The target is a YlxR family protein from Cyanophyceae, possibly a single domain of it: MPQNYRRCVSCRKLDHRNSFWRIVRVFPSQQLQLDQGMGRSVYLCPQADCLKLAQKKDRLGRSLRLTVPESFYQVLWLRLQSSNSPEAAASSPAVEPAHSNLSSSEDWLKDRQEQN

The starting design is a minibinder of 66 residues: SLRLEALKNDEEDTMEYYRRFSEEMRQNPGKYSAGDVMQFIIEHYEFMREARREIAEEEAKIAAQQ

Here is the predicted structure of the unmutated complex.
Amino acid sequence: MPQNYRRCVSCRKLDHRNSFWRIVRVFPSQQLQLDQGMGRSVYLCPQADCLKLAQKKDRLGRSLRLTVPESFYQVLWLRLQSSNSPEAAASSPAVEPAHSNLSSSEDWLKDRQEQN
Amino acid sequence: SLRLEALKNDEEDTMEYYRRFSEEMRQNPGKYSAGDVMQFIIEHYEFMREARREIAEEEAKIAAQQ
Repeated sequence: MPQNYRRCVSCRKLDHRNSFWRIVRVFPSQQLQLDQGMGRSVYLCPQADCLKLAQKKDRLGRSLRLTVPESFYQVLWLRLQSSNSPEAAASSPAVEPAHSNLSSSEDWLKDRQEQN
Repeated sequence: SLRLEALKNDEEDTMEYYRRFSEEMRQNPGKYSAGDVMQFIIEHYEFMREARREIAEEEAKIAAQQ
């Protein structure tokens, strides 16, 4: 498989990794993140059918070996609704869900503010 | 089979993650503690062992169908 190609965990489409959402089990915290972070990852087409199958069959949880909370799937569904245009899908990095990760990560956000 | 190919792709992704983390450590000395590195190595071994077990089980199922 080419170095920058991945398969969707649901439909198995082989494409450049930029065509997919990347769901990351972040090392070492083991928290789930979307698109960013160092950790074991799975890739998912930004499409309703692929997200439905991943949720129904627990494909994210099986591949990442953790329980995926329902709230994470809700984040994915909301992102899908906001990115249902071809141009928006190409610019997915602009849709950063910074506020969706509120647990013990306040040091990341508050300490990063220069006015702190 | 499609399942077997998916399992082999998961094994390849696990190896790619190991390569990326190794490169990350070389480029960023001191970012990860020795404890973090040991945790990474242990988890990588466990993921590889499980990935290979799933492949072997699927291969056995396919062989049993013939």

The site on the target spans strands bearing Arg7, Arg12, Arg25 and Arg40, loops bearing Phe27, Met38 and Arg65, and helices bearing Arg62, Ser63 and Trp108. The binder meets it with two helices and their connecting loop. All structures here are computed, and every verdict on binding is a prediction from the modeled interface rather than a measurement. We compare each candidate with the parent sequence, the best design so far.

We begin in the binder's first helix, with serine in place of Arg3, which sits near the like charge of target Arg62. Predicted affinity falls. The candidate cannot be placed reliably, so we cannot see why removing an apparent repulsion should hurt. Arg3 stays.

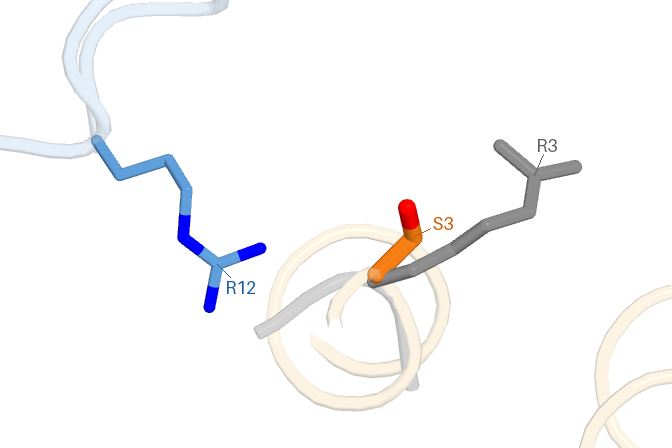
Serine (new side chain, orange) in place of Arg3 (old side chain, gray), laid onto the parent's pose with target Arg12 (blue). Here and below, any dashes link polar atoms that lie close in one sampled model; a bond that most other predictions lack is treated as absent in the text.

Further along that helix comes glutamate in place of Asp13, which only grazes target Arg6. Computed binding is about the same. The longer acid brushes target Arg6, Arg7, Ser41 and Tyr43, probably too lightly to matter, and is not kept.

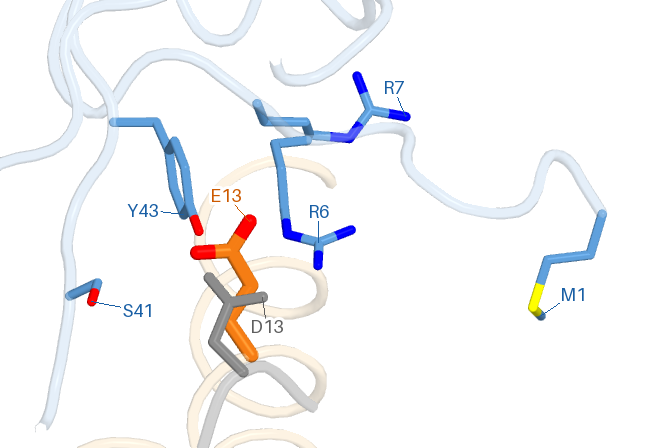
Glutamate in place of Asp13, with target Arg6, Arg7, Ser41 and Tyr43.

Now take two substitutions together: glutamate in place of Asn9, which rests against target Arg7, and, in the second helix, tryptophan in place of Glu50, which lies against target Arg65. Predicted affinity hardly moves. The pose is too uncertain to read new contacts, and the parent sequence stands.

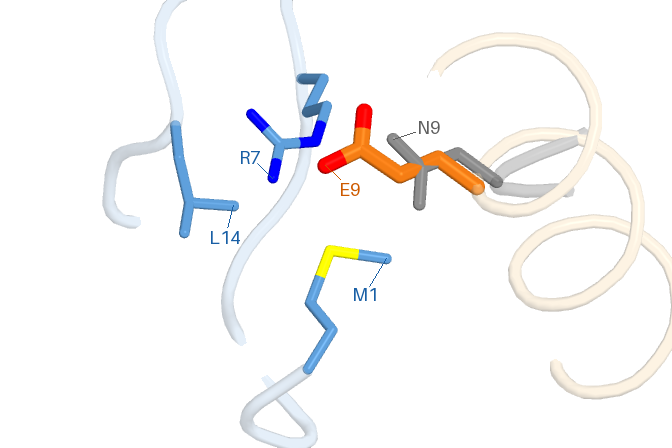
Glutamate in place of Asn9, laid onto the parent's pose with target Met1, Arg7 and Leu14.

What about tyrosine in place of Phe40, a second-helix ring that packs against target Phe27? This candidate is a poorer predicted binder and is dropped. It has no dependable pose, but the only addition is a hydroxyl, which may be costly to bury in a nonpolar contact.

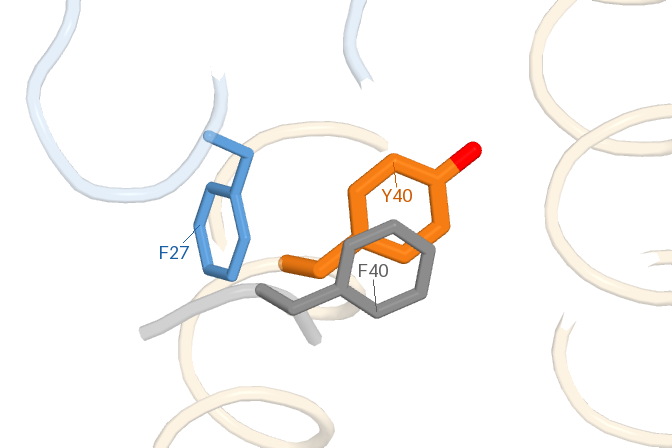
Tyrosine in place of Phe40, with target Phe27.

Also in the second helix, we have isoleucine in place of Glu46 and tyrosine in place of Phe47. The glutamate skims target Arg65, while the phenylalanine lies against target Arg40, Leu64 and Arg65. Computed binding goes down, and neither is kept. Losing an acid near arginines could contribute, but the pose is uncertain and the two effects cannot be separated.

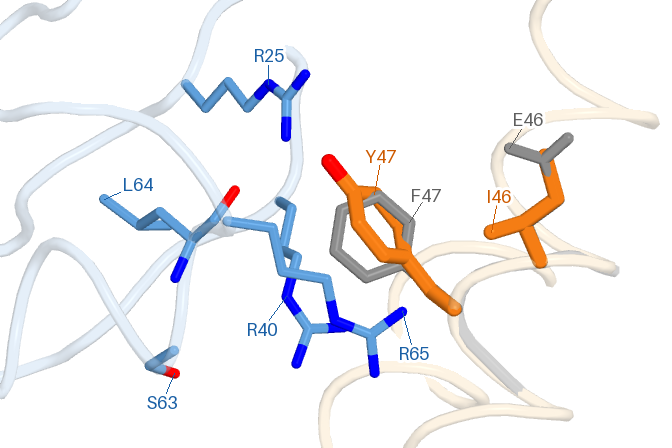
Isoleucine in place of Glu46 and tyrosine in place of Phe47, laid onto the parent's pose with target Arg25, Arg40, Leu64 and Arg65.

Back in the first helix, consider aspartate in place of Glu12, which has no lasting contact with the target. The substitution is predicted to be harmless, with no benefit either. The pose shifts, but the shorter acid also lacks a steady partner, which likely explains the indifference. Glu12 remains.

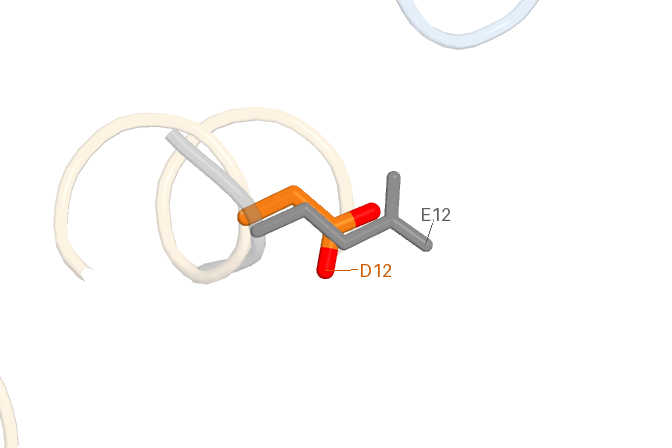
Aspartate in place of Glu12, with the parent laid onto the new pose and no target residue near enough to draw.

Next is leucine in place of Ala6, a first-helix residue just within reach of target Arg12. Predicted affinity is essentially unchanged. Leucine does pack against that arginine, but binder Tyr17 loses target Met38, and binder Arg20 moves away from target Arg22. These changes may cancel out, and the leucine is not carried forward.

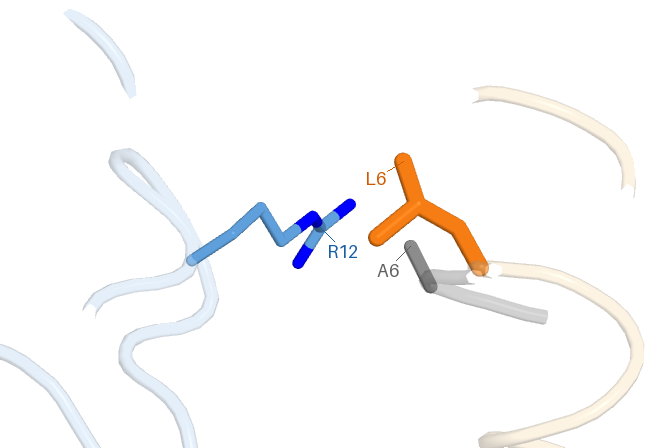
Leucine in place of Ala6, with target Arg12.

In the second helix, histidine goes in place of Asp36, which leans on target Phe27. Computed binding stays level. Histidine meets both Phe27 and Pro28 of the target, while binder Tyr17 again leaves target Met38, perhaps an even trade. We keep the aspartate.

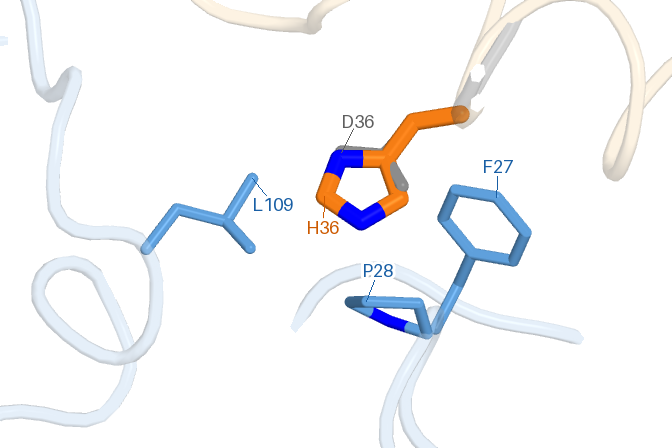
Histidine in place of Asp36, with target Phe27, Pro28 and Leu109 and the parent laid onto the new pose.

Another first-helix candidate has valine in place of Ala6 and aspartate in place of Asn9. Recall that the alanine grazes target Arg12 and the asparagine rests on target Arg7. Predicted affinity rises, and this becomes the parent sequence. In a shifted pose, Asp9 forms a salt bridge with target Arg12, which Val6 only brushes. Binder Tyr17 leaves target Met38, and binder Arg20 leaves the like charge of target Arg22. The salt bridge is a plausible cause, although neither substitution is tested alone. Glutamate at position 9 brought no gain in its own pairing, so side-chain length or the accompanying substitution may matter too.

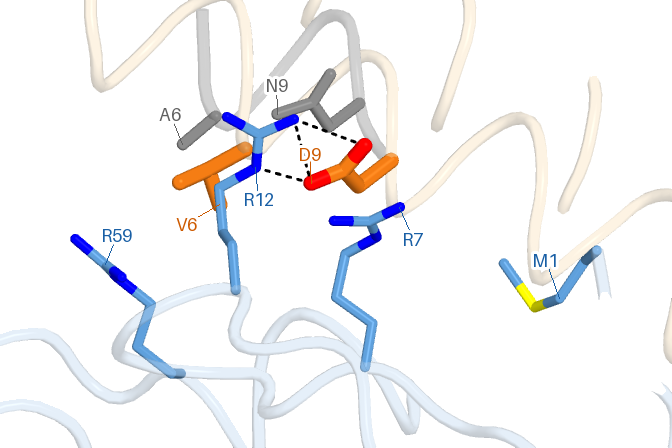
Valine in place of Ala6 and aspartate in place of Asn9, with target Arg7, Arg12 and Arg59.

We move to the binder's loop, with glutamate in place of Lys31, which makes no steady contact with the target. Predicted affinity is lower, so lysine stays. No trustworthy pose emerges, and the contacts offer no explanation.

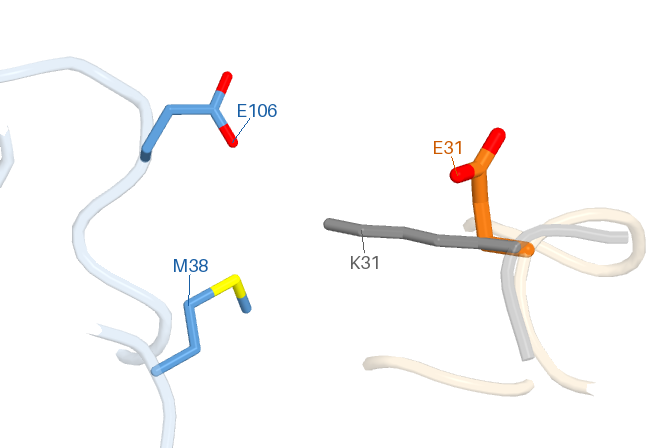
Glutamate in place of Lys31, laid onto the parent's pose with target Met38 and Glu106.

Then comes arginine in place of Ile42, a second-helix residue that likewise has no stable partner on the target. Predicted affinity rises sharply, and the substitution joins the parent sequence. Arg42 has no stable partner either. Elsewhere, binder Glu24 gains contact with target Trp108, and binder Phe47 loses target Arg40. The effect may be indirect, perhaps through how the helices settle, but the contacts do not account for its size.

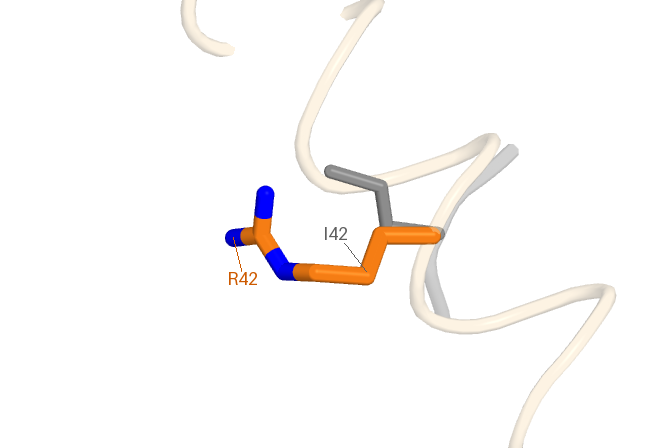
Arginine in place of Ile42, with no target residue near enough to draw.

Along the same helix, consider aspartate in place of Phe47, whose ring now rests on target Arg65. This is a better predicted binder and becomes the parent sequence. Asp47 forms a salt bridge with target Arg25, as binder Glu43 gives up its own. Binder Tyr18 gains a hydrogen bond to that arginine, and new salt bridges join binder Arg20 to target Asp111 and binder Glu54 to target Arg65, though binder Glu24 loses target Trp108. A small acid seems to suit this basic patch, allowing a wider polar network than the ring did.

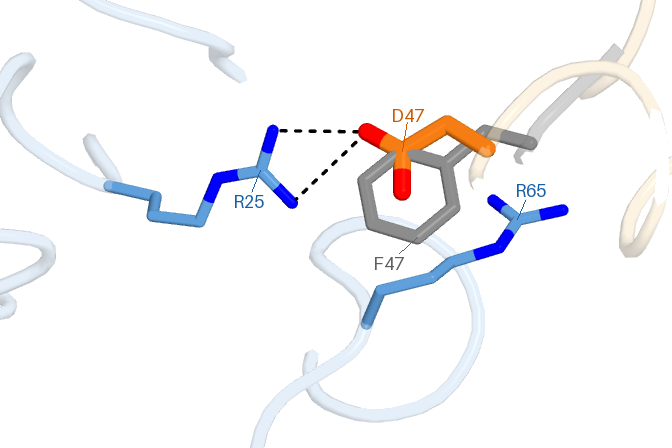
Aspartate in place of Phe47, with target Arg25 and Arg65.

One helical turn on is leucine in place of Glu50, which lightly touches target Arg65. Computed binding holds steady. Leucine touches it just as lightly, while binder Thr14 gains a hydrogen bond to it and binder Val6 loses target Arg59. Position 50 appears peripheral, and the glutamate is retained.

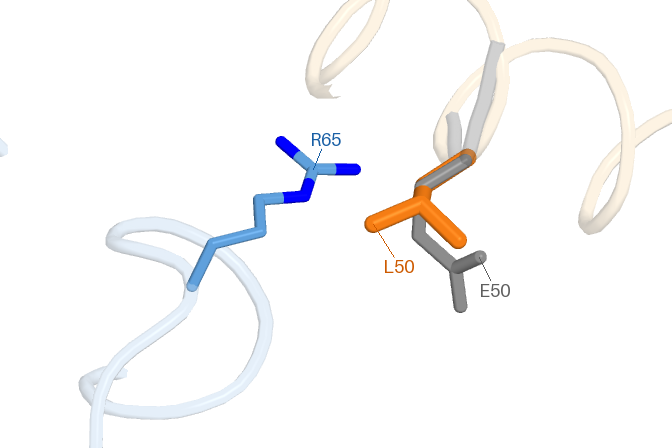
Leucine in place of Glu50, with target Arg65.

Now both helices change, with alanine in place of Arg20 and arginine in place of Asp47. Arg20, though near the like charge of target Arg6, lies against the target's Trp108, hydrogen-bonds to its backbone at Leu109 and Lys110, and pairs with its Asp111. Asp47 pairs with target Arg25. Predicted affinity falls steeply, and the pair is discarded. In a shifted pose, Ala20 merely grazes target Met38. Arg47 bonds to the backbone of target Ser63 but presses against the target's positive Arg40 and Arg65. Binder Val6, Asp10 and Tyr17 lose contacts too. Both lost salt bridges and added repulsion could be responsible.

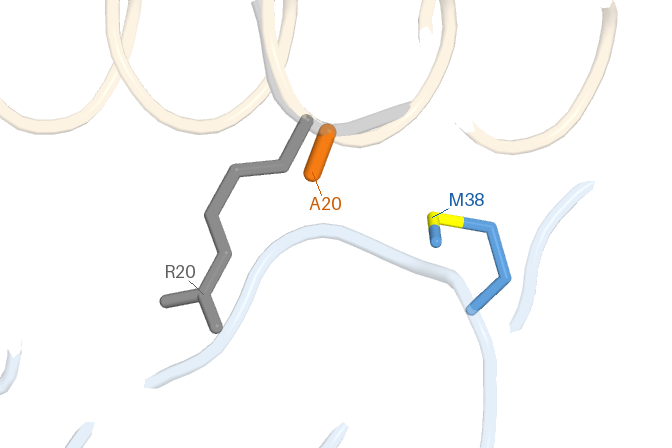
Alanine in place of Arg20, with target Met38 and the parent laid onto the new pose.

Within the first helix, we have arginine in place of Asp10 and glutamine in place of Glu24. Asp10 forms salt bridges with target Arg40 and Arg65 and a hydrogen bond with target Ser63, while Glu24 rests on target Met38. Predicted affinity is much the same, and the parent sequence stands. Arg10 lies along target Arg62 and Ser63, Gln24 meets target Met38 and Trp108, and binder Asp47 and Glu50 settle against target Arg65. This packing may offset the lost salt bridges, which include one between binder Glu54 and target Arg62.

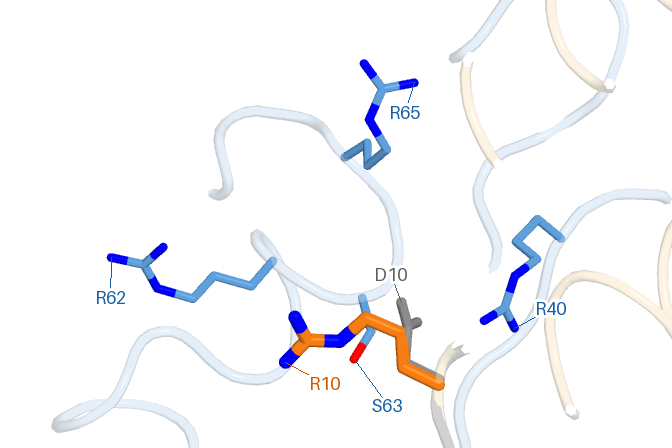
Arginine in place of Asp10, with target Arg40, Arg62, Ser63 and Arg65.

Consider tryptophan in place of both Arg20 and Asp47, which respectively engage the target's Trp108 to Asp111 stretch and its Arg25. This is a far poorer predicted binder and is not kept. Trp20 lies against target Phe27, Met38 and Gly39, and Trp47 against target Arg25 and Arg65. Binder Glu43 regains its salt bridge to target Arg25, but binder Asp10 and Tyr18 lose hydrogen bonds and Tyr17 loses target Trp108. Aromatic bulk apparently cannot replace the polar network, though we cannot say which substitution costs more.

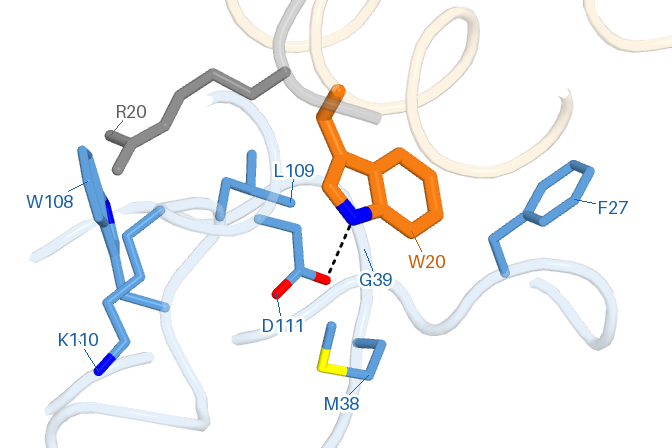
Tryptophan in place of Arg20, with target Phe27, Met38, Gly39 and Trp108 through Asp111.

The best design overall is a far better predicted binder than the start. It carries valine in place of Ala6, aspartate in place of both Asn9 and Phe47, and arginine in place of Ile42: SLRLEVLKDDEEDTMEYYRRFSEEMRQNPGKYSAGDVMQFIREHYEDMREARREIAEEEAKIAAQQ

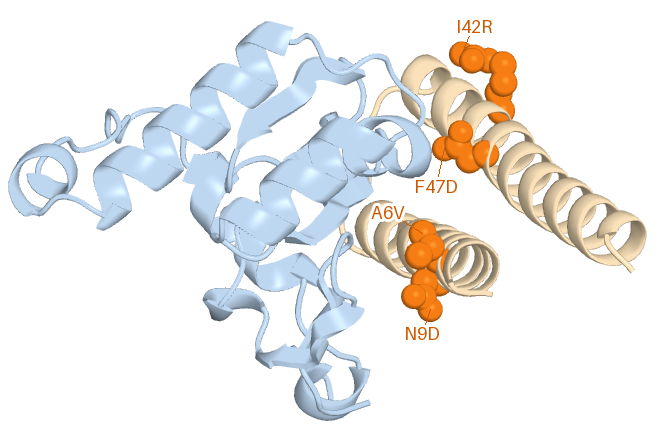
The final complex, with the target pale blue, the binder pale orange and the side chains that differ from the start as orange spheres.

So what does this target want? The predictions favor short acids facing particular arginines: binder Asp47 at target Arg25 and, in company with Val6, binder Asp9 at target Arg12. They favor keeping Asp47 together with binder Arg20, whose long, charged side chain reaches the target's Trp108 to Asp111 stretch. Around target Phe27, the modeled interface relies on binder aromatics, namely Phe21, Tyr32 and Phe40. Arginine at binder position 42 is strongly favored over isoleucine, even without a steady contact.

The predictions argue against adding a hydroxyl to binder Phe40 or replacing Arg20 and Asp47 together. Nor do they favor simply making the binder more negative: replacing its Arg3 or Lys31 lowers predicted affinity, while its Asp10 and Glu24 can be exchanged together at little predicted cost. Against this arginine-rich site, where a charge sits appears to matter more than the total.